Substitutions in a nanobody designed against a DUF2188 domain-containing protein

The target is a DUF2188 domain-containing protein from Spirochaetia.

Target sequence: MSYTIWRVGQDGESFQLSNMGSTANKERAMEKVRNLNERLHQSEPNTTDRFVVRDASGKEMKPGA

Starting nanobody, numbered sequentially along the chain rather than by an antibody scheme: QVQLVETGGGLVQPGGSLRLSCTASGFTIEFSNMNWVRQAPGKGLEWLSLIHALSDDTSYADSVKGRFTISRDNAKNTLYLQMNSLQPDDTAVYFCARSWSQTPTPGEFPRFHWGQGTQVTVSS

Backbone model:
Amino acid sequence: MSYTIWRVGQDGESFQLSNMGSTANKERAMEKVRNLNERLHQSEPNTTDRFVVRDASGKEMKPGA
Amino acid sequence: QVQLVETGGGLVQPGGSLRLSCTASGFTIEFSNMNWVRQAPGKGLEWLSLIHALSDDTSYADSVKGRFTISRDNAKNTLYLQMNSLQPDDTAVYFCARSWSQTPTPGEFPRFHWGQGTQVTVSS
């Protein structure tokens, strides 16, 4: 199973973070996303954008799943 | 509010070099896809270069590849364009811009967040 990290905005806009590549380690990908979201919200507190993890089918992963 | 301010333009001789700067406020350059775009006198907008969010991956238009280098300083929230081997055809207003897309087309330019531009004039 391959996981990738994306920035997601309103209206379905998204882009994959090119330097994060893909990984089989879901929990490591989720940890990176938690850290990225903390940094994003500190620097852009009014944004509704978020970083997420997607699997190979494009499904957004949830914490603890 | 989102604001981009370009500096570093000016008059330069053919073959010369300039470094443009673009300081951002209201958002974080490191987390954004950032572009340089220029407009020569009497011409439309020409996309030049992109640096990817959270990455050192870059792209260049063929017209500037090998002569121009995009970079950023995340601590200063500032984007740069190093321009070498400048020729009269490089004379233009240079804009920095934040895009959502990593392969922008002219149809996407209205959705960019634009700076005010800085004039570069290459003349003997």
């Amino acid at each position: 199973m391959s996981y990738t990290i994306w920035r997601v905005g309103q209206d379905g806009e998204s882009f994959q973070l090119s330097n994060m590549g893909s990984t089989a380690n879901k929990e490591r990908a989720m940890e990176k996303v938690r850290n990225l979201n903390e940094r994003l919200h500190q620097s852009e507190p009014n944004t509704t954008d978020r970083f997420v993890v997607r699997d190979a089918s494009g499904k957004e992963m949830k914490p603890g799943a | 509010q989102v604001q981009l301010v370009e500096t570093g333009g000016g008059l330069v001789q053919p073959g010369g070099s300039l470094r443009l700067s673009c300081t951002a406020s209201g958002f974080t350059i490191e987390f954004s896809n950032m572009n340089w775009v220029r407009q020569a006198p009497g011409k439309g907008l020409e996309w030049l270069s992109l640096i990817h969010a959270l990455s050192d991956d870059t792209s260049y238009a063929d017209s500037v590849k090998g002569r121009f280098t995009i970079s950023r300083d995340n601590a200063k929230n500032t984007l740069y364009l190093q321009m070498n081997s400048l020729q009269p055809d490089d004379t233009a207003v240079y804009f920095c811009a934040r895009s959502w897309s990593q392969t922008p087309t002219p149809g996407e330019f209205p959705r960019f967040h634009w700076g005010q531009g800085t004039q570069v004039t290459v003349s003997s």

All structures and binding effects described here are computed, not measured.

(1) With F27L/S55D, in CDR1 and CDR2 respectively, binding is expected to stay about level with the starting design, which is the first baseline. Binder residue 27 only grazes target E44, whether it is phenylalanine or leucine. D55 rests against target N19 as the serine does and adds a hydrogen bond to it. Elsewhere, binder H52 loses its hydrogen bond to target S18 while binder Q102 gains one, binder L54 loses its backbone bond to N19, and binder T28 settles against target S43. These gains and losses plausibly cancel, and neither substitution is kept.

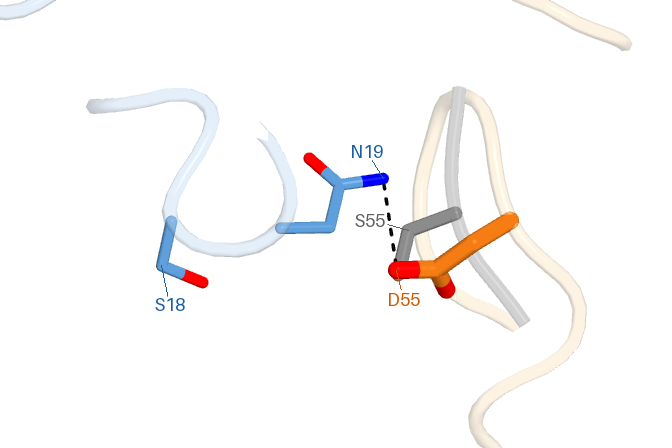
S55D is shown with target S18 and N19, with the old side chain in gray, the new one in orange and target residues in blue. Each close-up shows one of several predicted models, with close polar atoms joined by dashes; the discussion ignores those that don't recur across predictions.

(2) As for T28S in CDR1, predicted binding is essentially unaffected. The threonine forms a hydrogen bond to target S43, at the end of a helix, and a backbone hydrogen bond to the adjoining loop residue E44. Serine gives up the S43 bond but keeps the backbone bond and lies against E44, while binder Q102 gains a bond to the backbone of target Q16. The threonine methyl group thus appears dispensable. The baseline is unchanged.

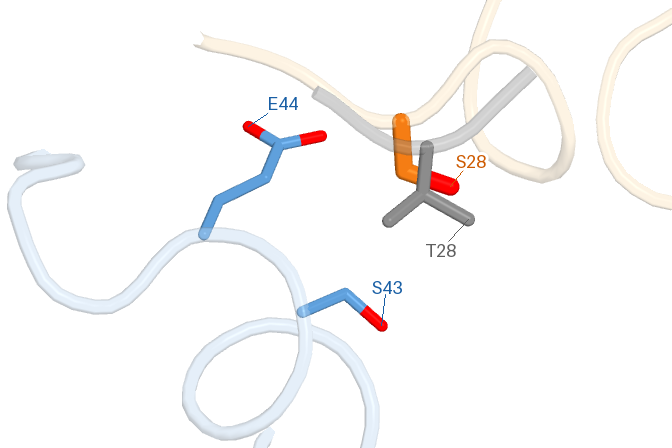
T28S is shown with target S43 and E44.

(3) The predicted effect of S32R/W100R is that binding gets weaker. In the baseline, S32 in CDR1 scarcely reaches target R7, whereas W100 in CDR3 lies across the target's strand residues R7, V8, G9, E13, S14 and F15 and loop residue D49. The variant cannot be placed reliably on the target, so its contacts are unknown. Exchanging a broad aromatic ring for a flexible cation near R7 is a plausible cause, but the arginine at position 32 could also contribute. Both substitutions are dropped.

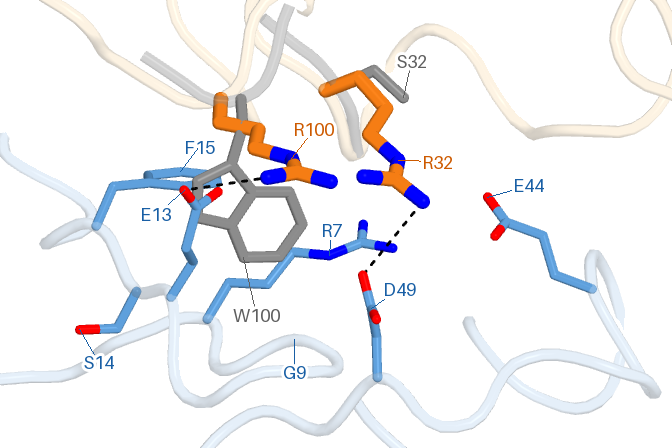
S32R/W100R is shown with target R7, G9, E13, S14, F15, E44 and D49.

(4) Carrying L54Q/Q102H, the nanobody is predicted to bind much as the baseline does. L54 in CDR2 touches a hydrophobic group of target residues, L17, L36 and F51. Glutamine retains L17, L36 and the backbone bond to target N19, but not F51. In CDR3, residue 102 trades contact with target F15 for a hydrogen bond to the backbone of target Q16. Binder W100 also loses target V8, and binder R111 its salt bridge with target E13. The new bond may offset these losses. The pair is not carried forward.

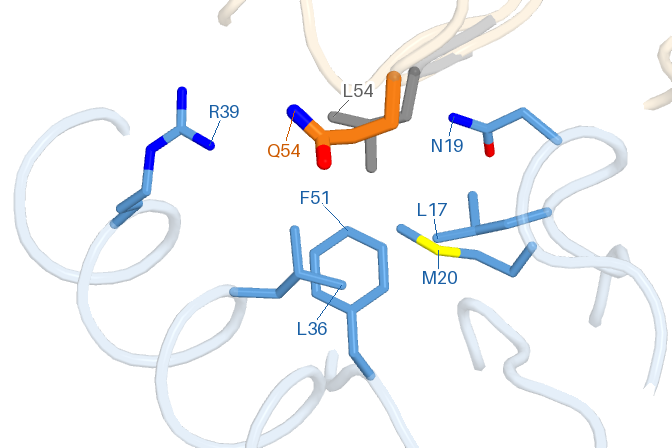
L54Q is shown with target L17, N19, M20, L36, R39 and F51.

(5) T28S/F31L, compared with the baseline, is predicted to enhance affinity for the target. In this model S28 only brushes target S43 and E44, without the threonine's hydrogen bonds. L31, also in CDR1, does what the phenylalanine does, forming a backbone bond to target R7 and leaning on R39 and L40 of the target helix. Because T28S alone is neutral in variant 2, the gain probably comes from F31L, either by itself or in combination. The contacts do not explain it, although leucine may fit against the helix more easily than a rigid ring. This variant becomes the baseline.

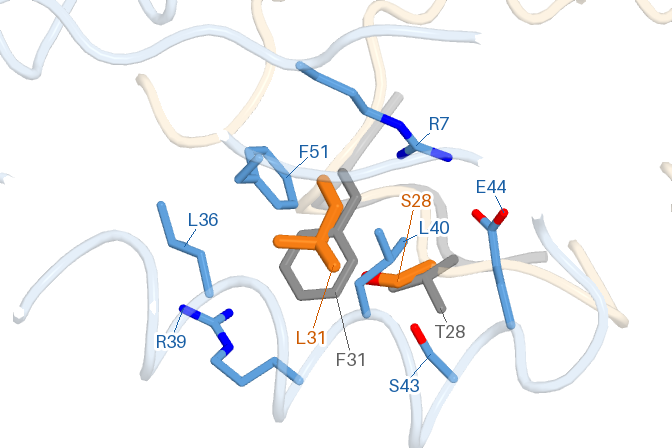
T28S/F31L is shown with target R7, L36, R39, L40, S43, E44 and F51.

(6) N33L can be regarded as a predicted upgrade to binding. This CDR1 residue sits against target F15 both before and after the substitution. Leucine is close to asparagine in size but offers the aromatic ring a hydrocarbon surface in place of a polar amide, which is costly to withdraw from water. A better chemical match at an existing contact is therefore the likely explanation. N33L joins the baseline.

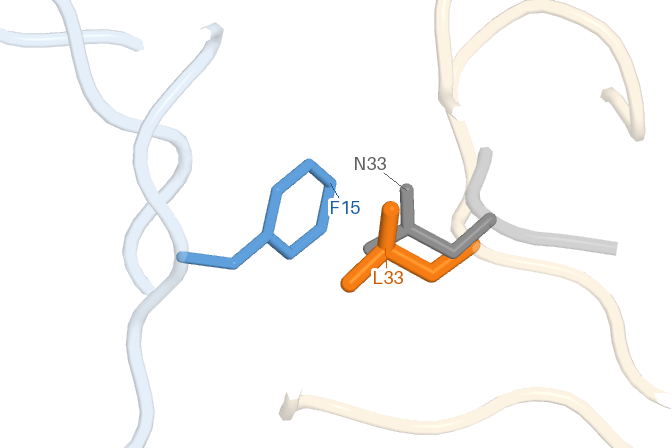
N33L is shown with target F15.

(7) Once G26E/R98K is introduced, binding is expected to stay about level with the baseline. G26 in CDR1 makes only glancing contact with target E44, and glutamate merely skims target S43, E44 and N46. In CDR3, R98 places a positive charge near target R7, and lysine does the same. The variant seems neither to add a firm contact nor to relieve the possible repulsion, and it is set aside.

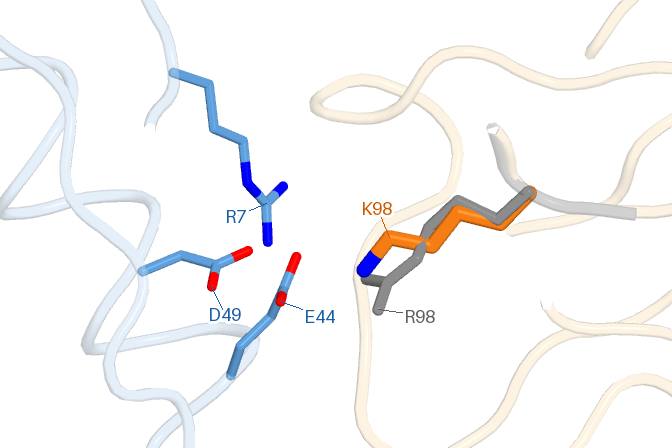
R98K is shown with target R7, E44 and D49.

(8) In the case of H52E, predicted binding improves. Although this CDR2 histidine forms a hydrogen bond to target S18 in the starting design, it hardly reaches that residue in the current baseline. Glutamate restores the bond. A carboxylate is a good acceptor for a donor such as a serine hydroxyl, and the flexible side chain may help it find a suitable geometry. H52E is carried forward.

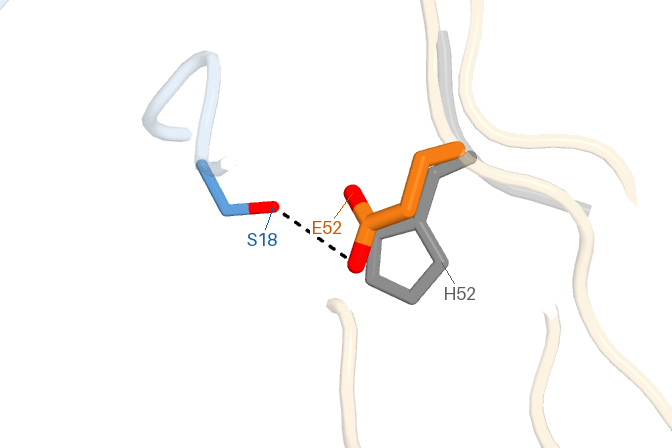
H52E is shown with target S18.

(9) The expected effect of L33K/Q102I is that binding gets much weaker. K33 still lies against target F15, but it brings a charge to a contact where variant 6 favors a nonpolar side chain. Binder Q102 bonds to the backbone of target Q16 in the baseline, whereas isoleucine, whose side chain cannot form hydrogen bonds, makes no lasting contact. Either change could be costly, and this variant does not separate them. Neither is kept.

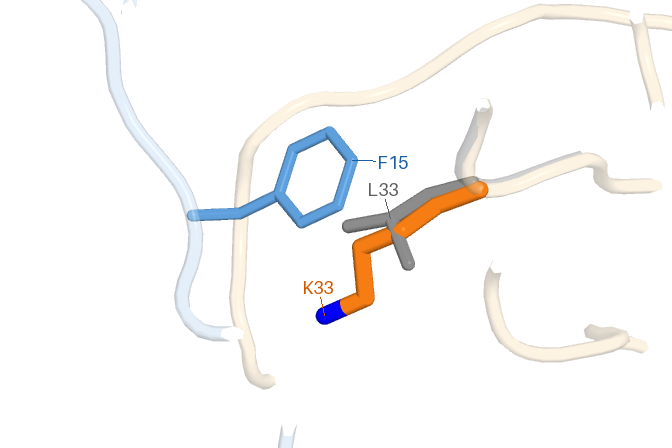
L33K is shown with target F15.

(10) Carrying T103R, the nanobody is predicted to bind about as well as the baseline. Neither threonine nor arginine at this CDR3 position holds a stable contact with the target. The added length and charge apparently find no partner, even though the neighboring binder residue Q102 is in the interface. T103 is retained.

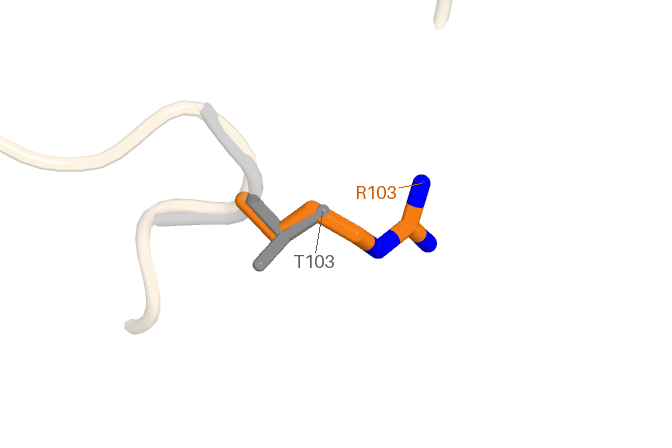
T103R is shown, with no target residue near enough to be drawn.

(11) D56T, compared with the baseline, is predicted to preserve affinity for the target. Residue 56 follows the contacting stretch of CDR2 but does not engage the target consistently as either aspartate or threonine. This probably explains why removing its negative charge matters little. The baseline stays as it is.

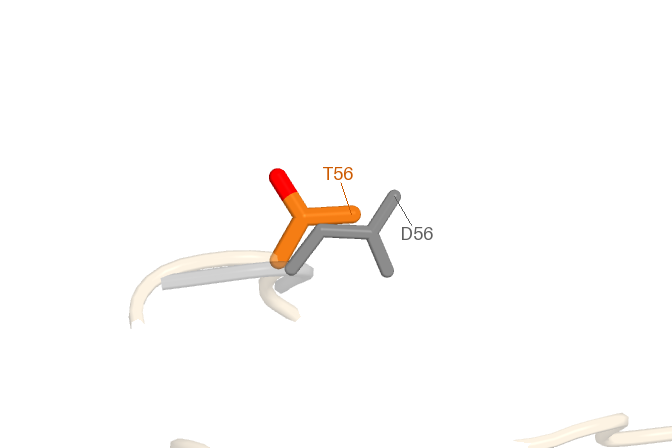
D56T is shown, with no target residue close enough to appear.

(12) G107A can be viewed as a neutral substitution for computed binding. This CDR3 residue has no persistent target contact before or after the change. Alanine adds a methyl group and restricts the backbone more than glycine does, which the loop appears to accept without benefit. The substitution is not adopted.

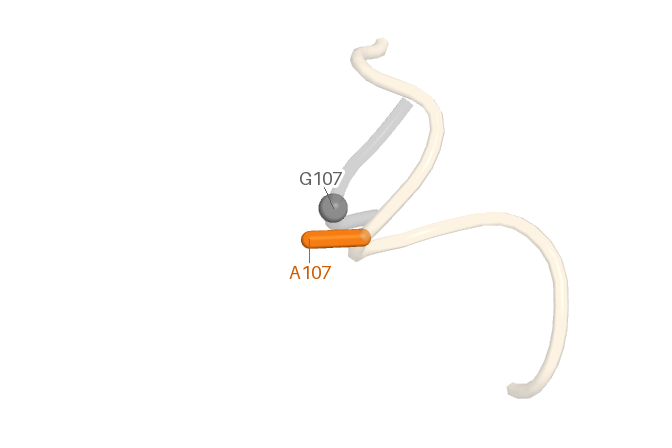
G107A is shown, with no target residue within drawing range.

(13) With S28N/W100Y in place, binding is expected to remain about level with the baseline. In the baseline, S28 rests on target E44 and forms a backbone bond to it. Asparagine keeps both interactions and adds packing and a hydrogen bond with target S43. At position 100, the smaller tyrosine ring loses target R7 and V8 but still covers G9, E13, S14, F15 and D49, and it gains a hydrogen bond to D49. New polar contacts at one or both sites may compensate for the reduced coverage. The baseline keeps S28 and W100.

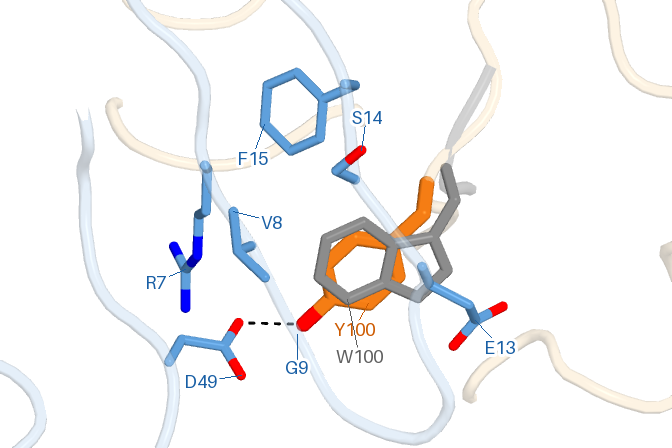
W100Y is shown with target R7, V8, G9, E13, S14, F15 and D49.

(14) As for S99R, predicted binding suffers severely. The small CDR3 serine only just meets target F15. Arginine forms salt bridges with target E13 and D49, and binder R98 gains one with target E44. However, R99 also lies close to the positive charge of target R7, while binder L31 loses contact with target F51 and binder W100 with target V8. Repulsion and disturbed packing probably outweigh the salt bridges, which often yield little once the cost of stripping water from the charges is paid. S99R is discarded.

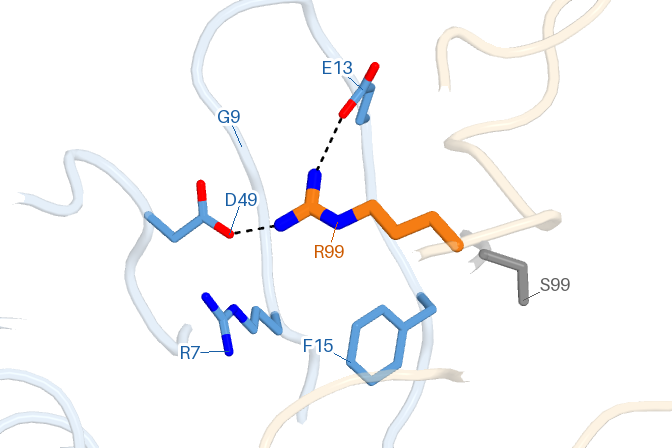
S99R is shown with target R7, G9, E13, F15 and D49.

(15) The modelled effect of S28K/L54N is that binding gets far weaker. K28 keeps the backbone bond to target E44 but shifts its packing from E44 to S43, and it forms no salt bridge. N54 retains target L17 and the backbone bond to N19, loses L36, and gains a hydrogen bond to target R39. Since glutamine at position 54 reaches L36 and is tolerated in variant 4, the shorter reach of asparagine may matter more than its polarity. The lysine could also be responsible, and both substitutions are dropped.

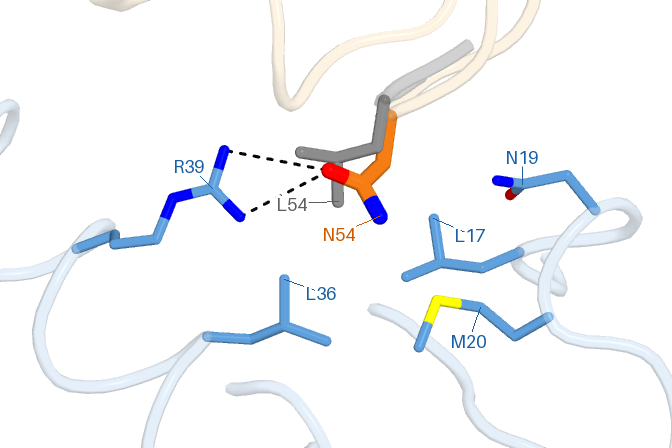
L54N is shown with target L17, N19, M20, L36 and R39.

(16) Carrying W100F, the nanobody is predicted to be a weaker binder than the baseline. Phenylalanine touches the same target residues as tryptophan, and binder R98 even gains a salt bridge with target E44, so the contacts do not account for the loss. The smaller ring may cover this surface less fully. It also lacks the hydroxyl available to tyrosine for bonding to target D49 in variant 13, although S28N complicates that comparison. W100 is retained.

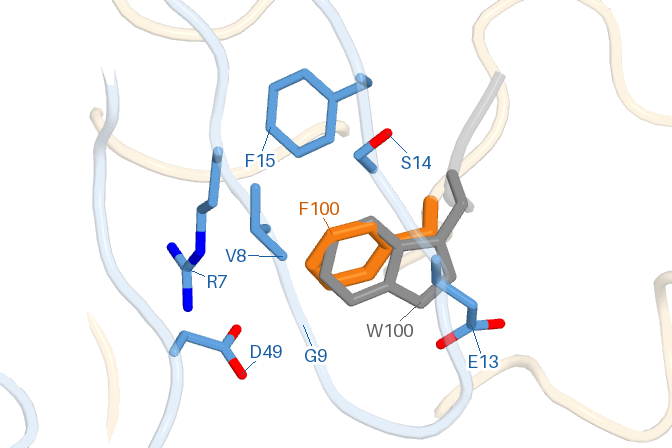
W100F is shown with target R7, V8, G9, E13, S14, F15 and D49.

(17) S28I, compared with the baseline, is predicted to reduce affinity for the target. Like lysine in variant 15, isoleucine keeps the backbone bond to target E44 but leans on S43 instead of E44. Serine, threonine and asparagine all occur here in variants or baselines that fare comparably, which suggests that this polar helix end suits a compact polar side chain better than a bulky hydrophobic one. S28I is not kept.

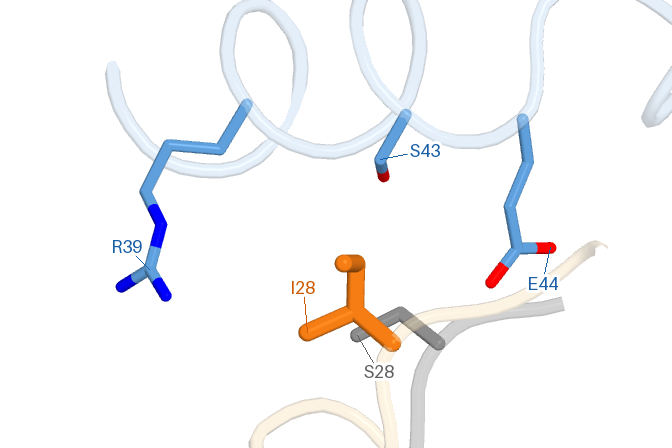
S28I is shown with target R39, S43 and E44.

The best design overall is variant 8, which carries T28S/F31L/N33L/H52E. It is predicted to bind far better than the starting nanobody, and its interface is modelled with confidence.

Final sequence: QVQLVETGGGLVQPGGSLRLSCTASGFSIELSLMNWVRQAPGKGLEWLSLIEALSDDTSYADSVKGRFTISRDNAKNTLYLQMNSLQPDDTAVYFCARSWSQTPTPGEFPRFHWGQGTQVTVSS

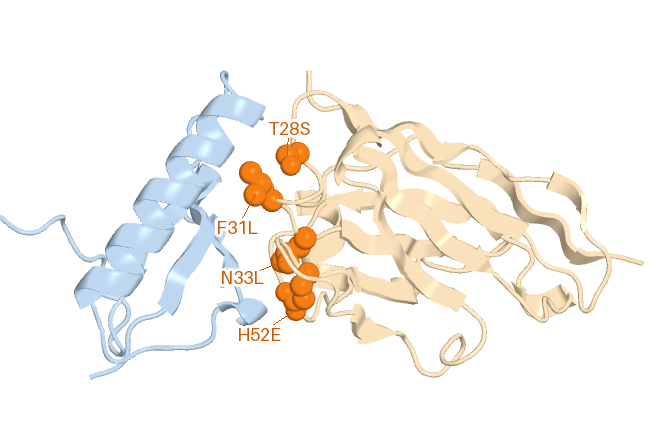
The whole final complex is shown with the target in pale blue, the binder in pale orange and the side chains of T28S/F31L/N33L/H52E as orange spheres.

The predictions favor a binder that covers the target's strands and adjacent helix with aromatic and aliphatic side chains. Binder position 100 does well with tryptophan, spanning target R7 to G9, E13 to F15 and D49, while tyrosine is tolerated alongside S28N. Leucine is favored at position 33 against target F15, which binder A53 also touches, and probably at position 31 against target L40 and F51. Position 54 appears to need enough length to reach target L17 and L36, as leucine does.

Around these contacts, the predictions favor glutamate at binder position 52 to bond with target S18, and a compact polar residue at position 28 beside target S43 and E44. The final model also has binder Q102 bonded to the backbone of target Q16, and salt bridges from binder E30 to target R39 and from binder R111 to target E13, though no variant isolates their value. The substitutions tried at peripheral binder positions 26, 27, 56, 103 and 107 offer no evident gain. The predictions argue against arginine at position 99, phenylalanine at 100 and isoleucine at 28. On the weaker evidence of paired substitutions, they also disfavor arginines at 32 and 100, lysine at 33 with isoleucine at 102, and lysine at 28 with asparagine at 54.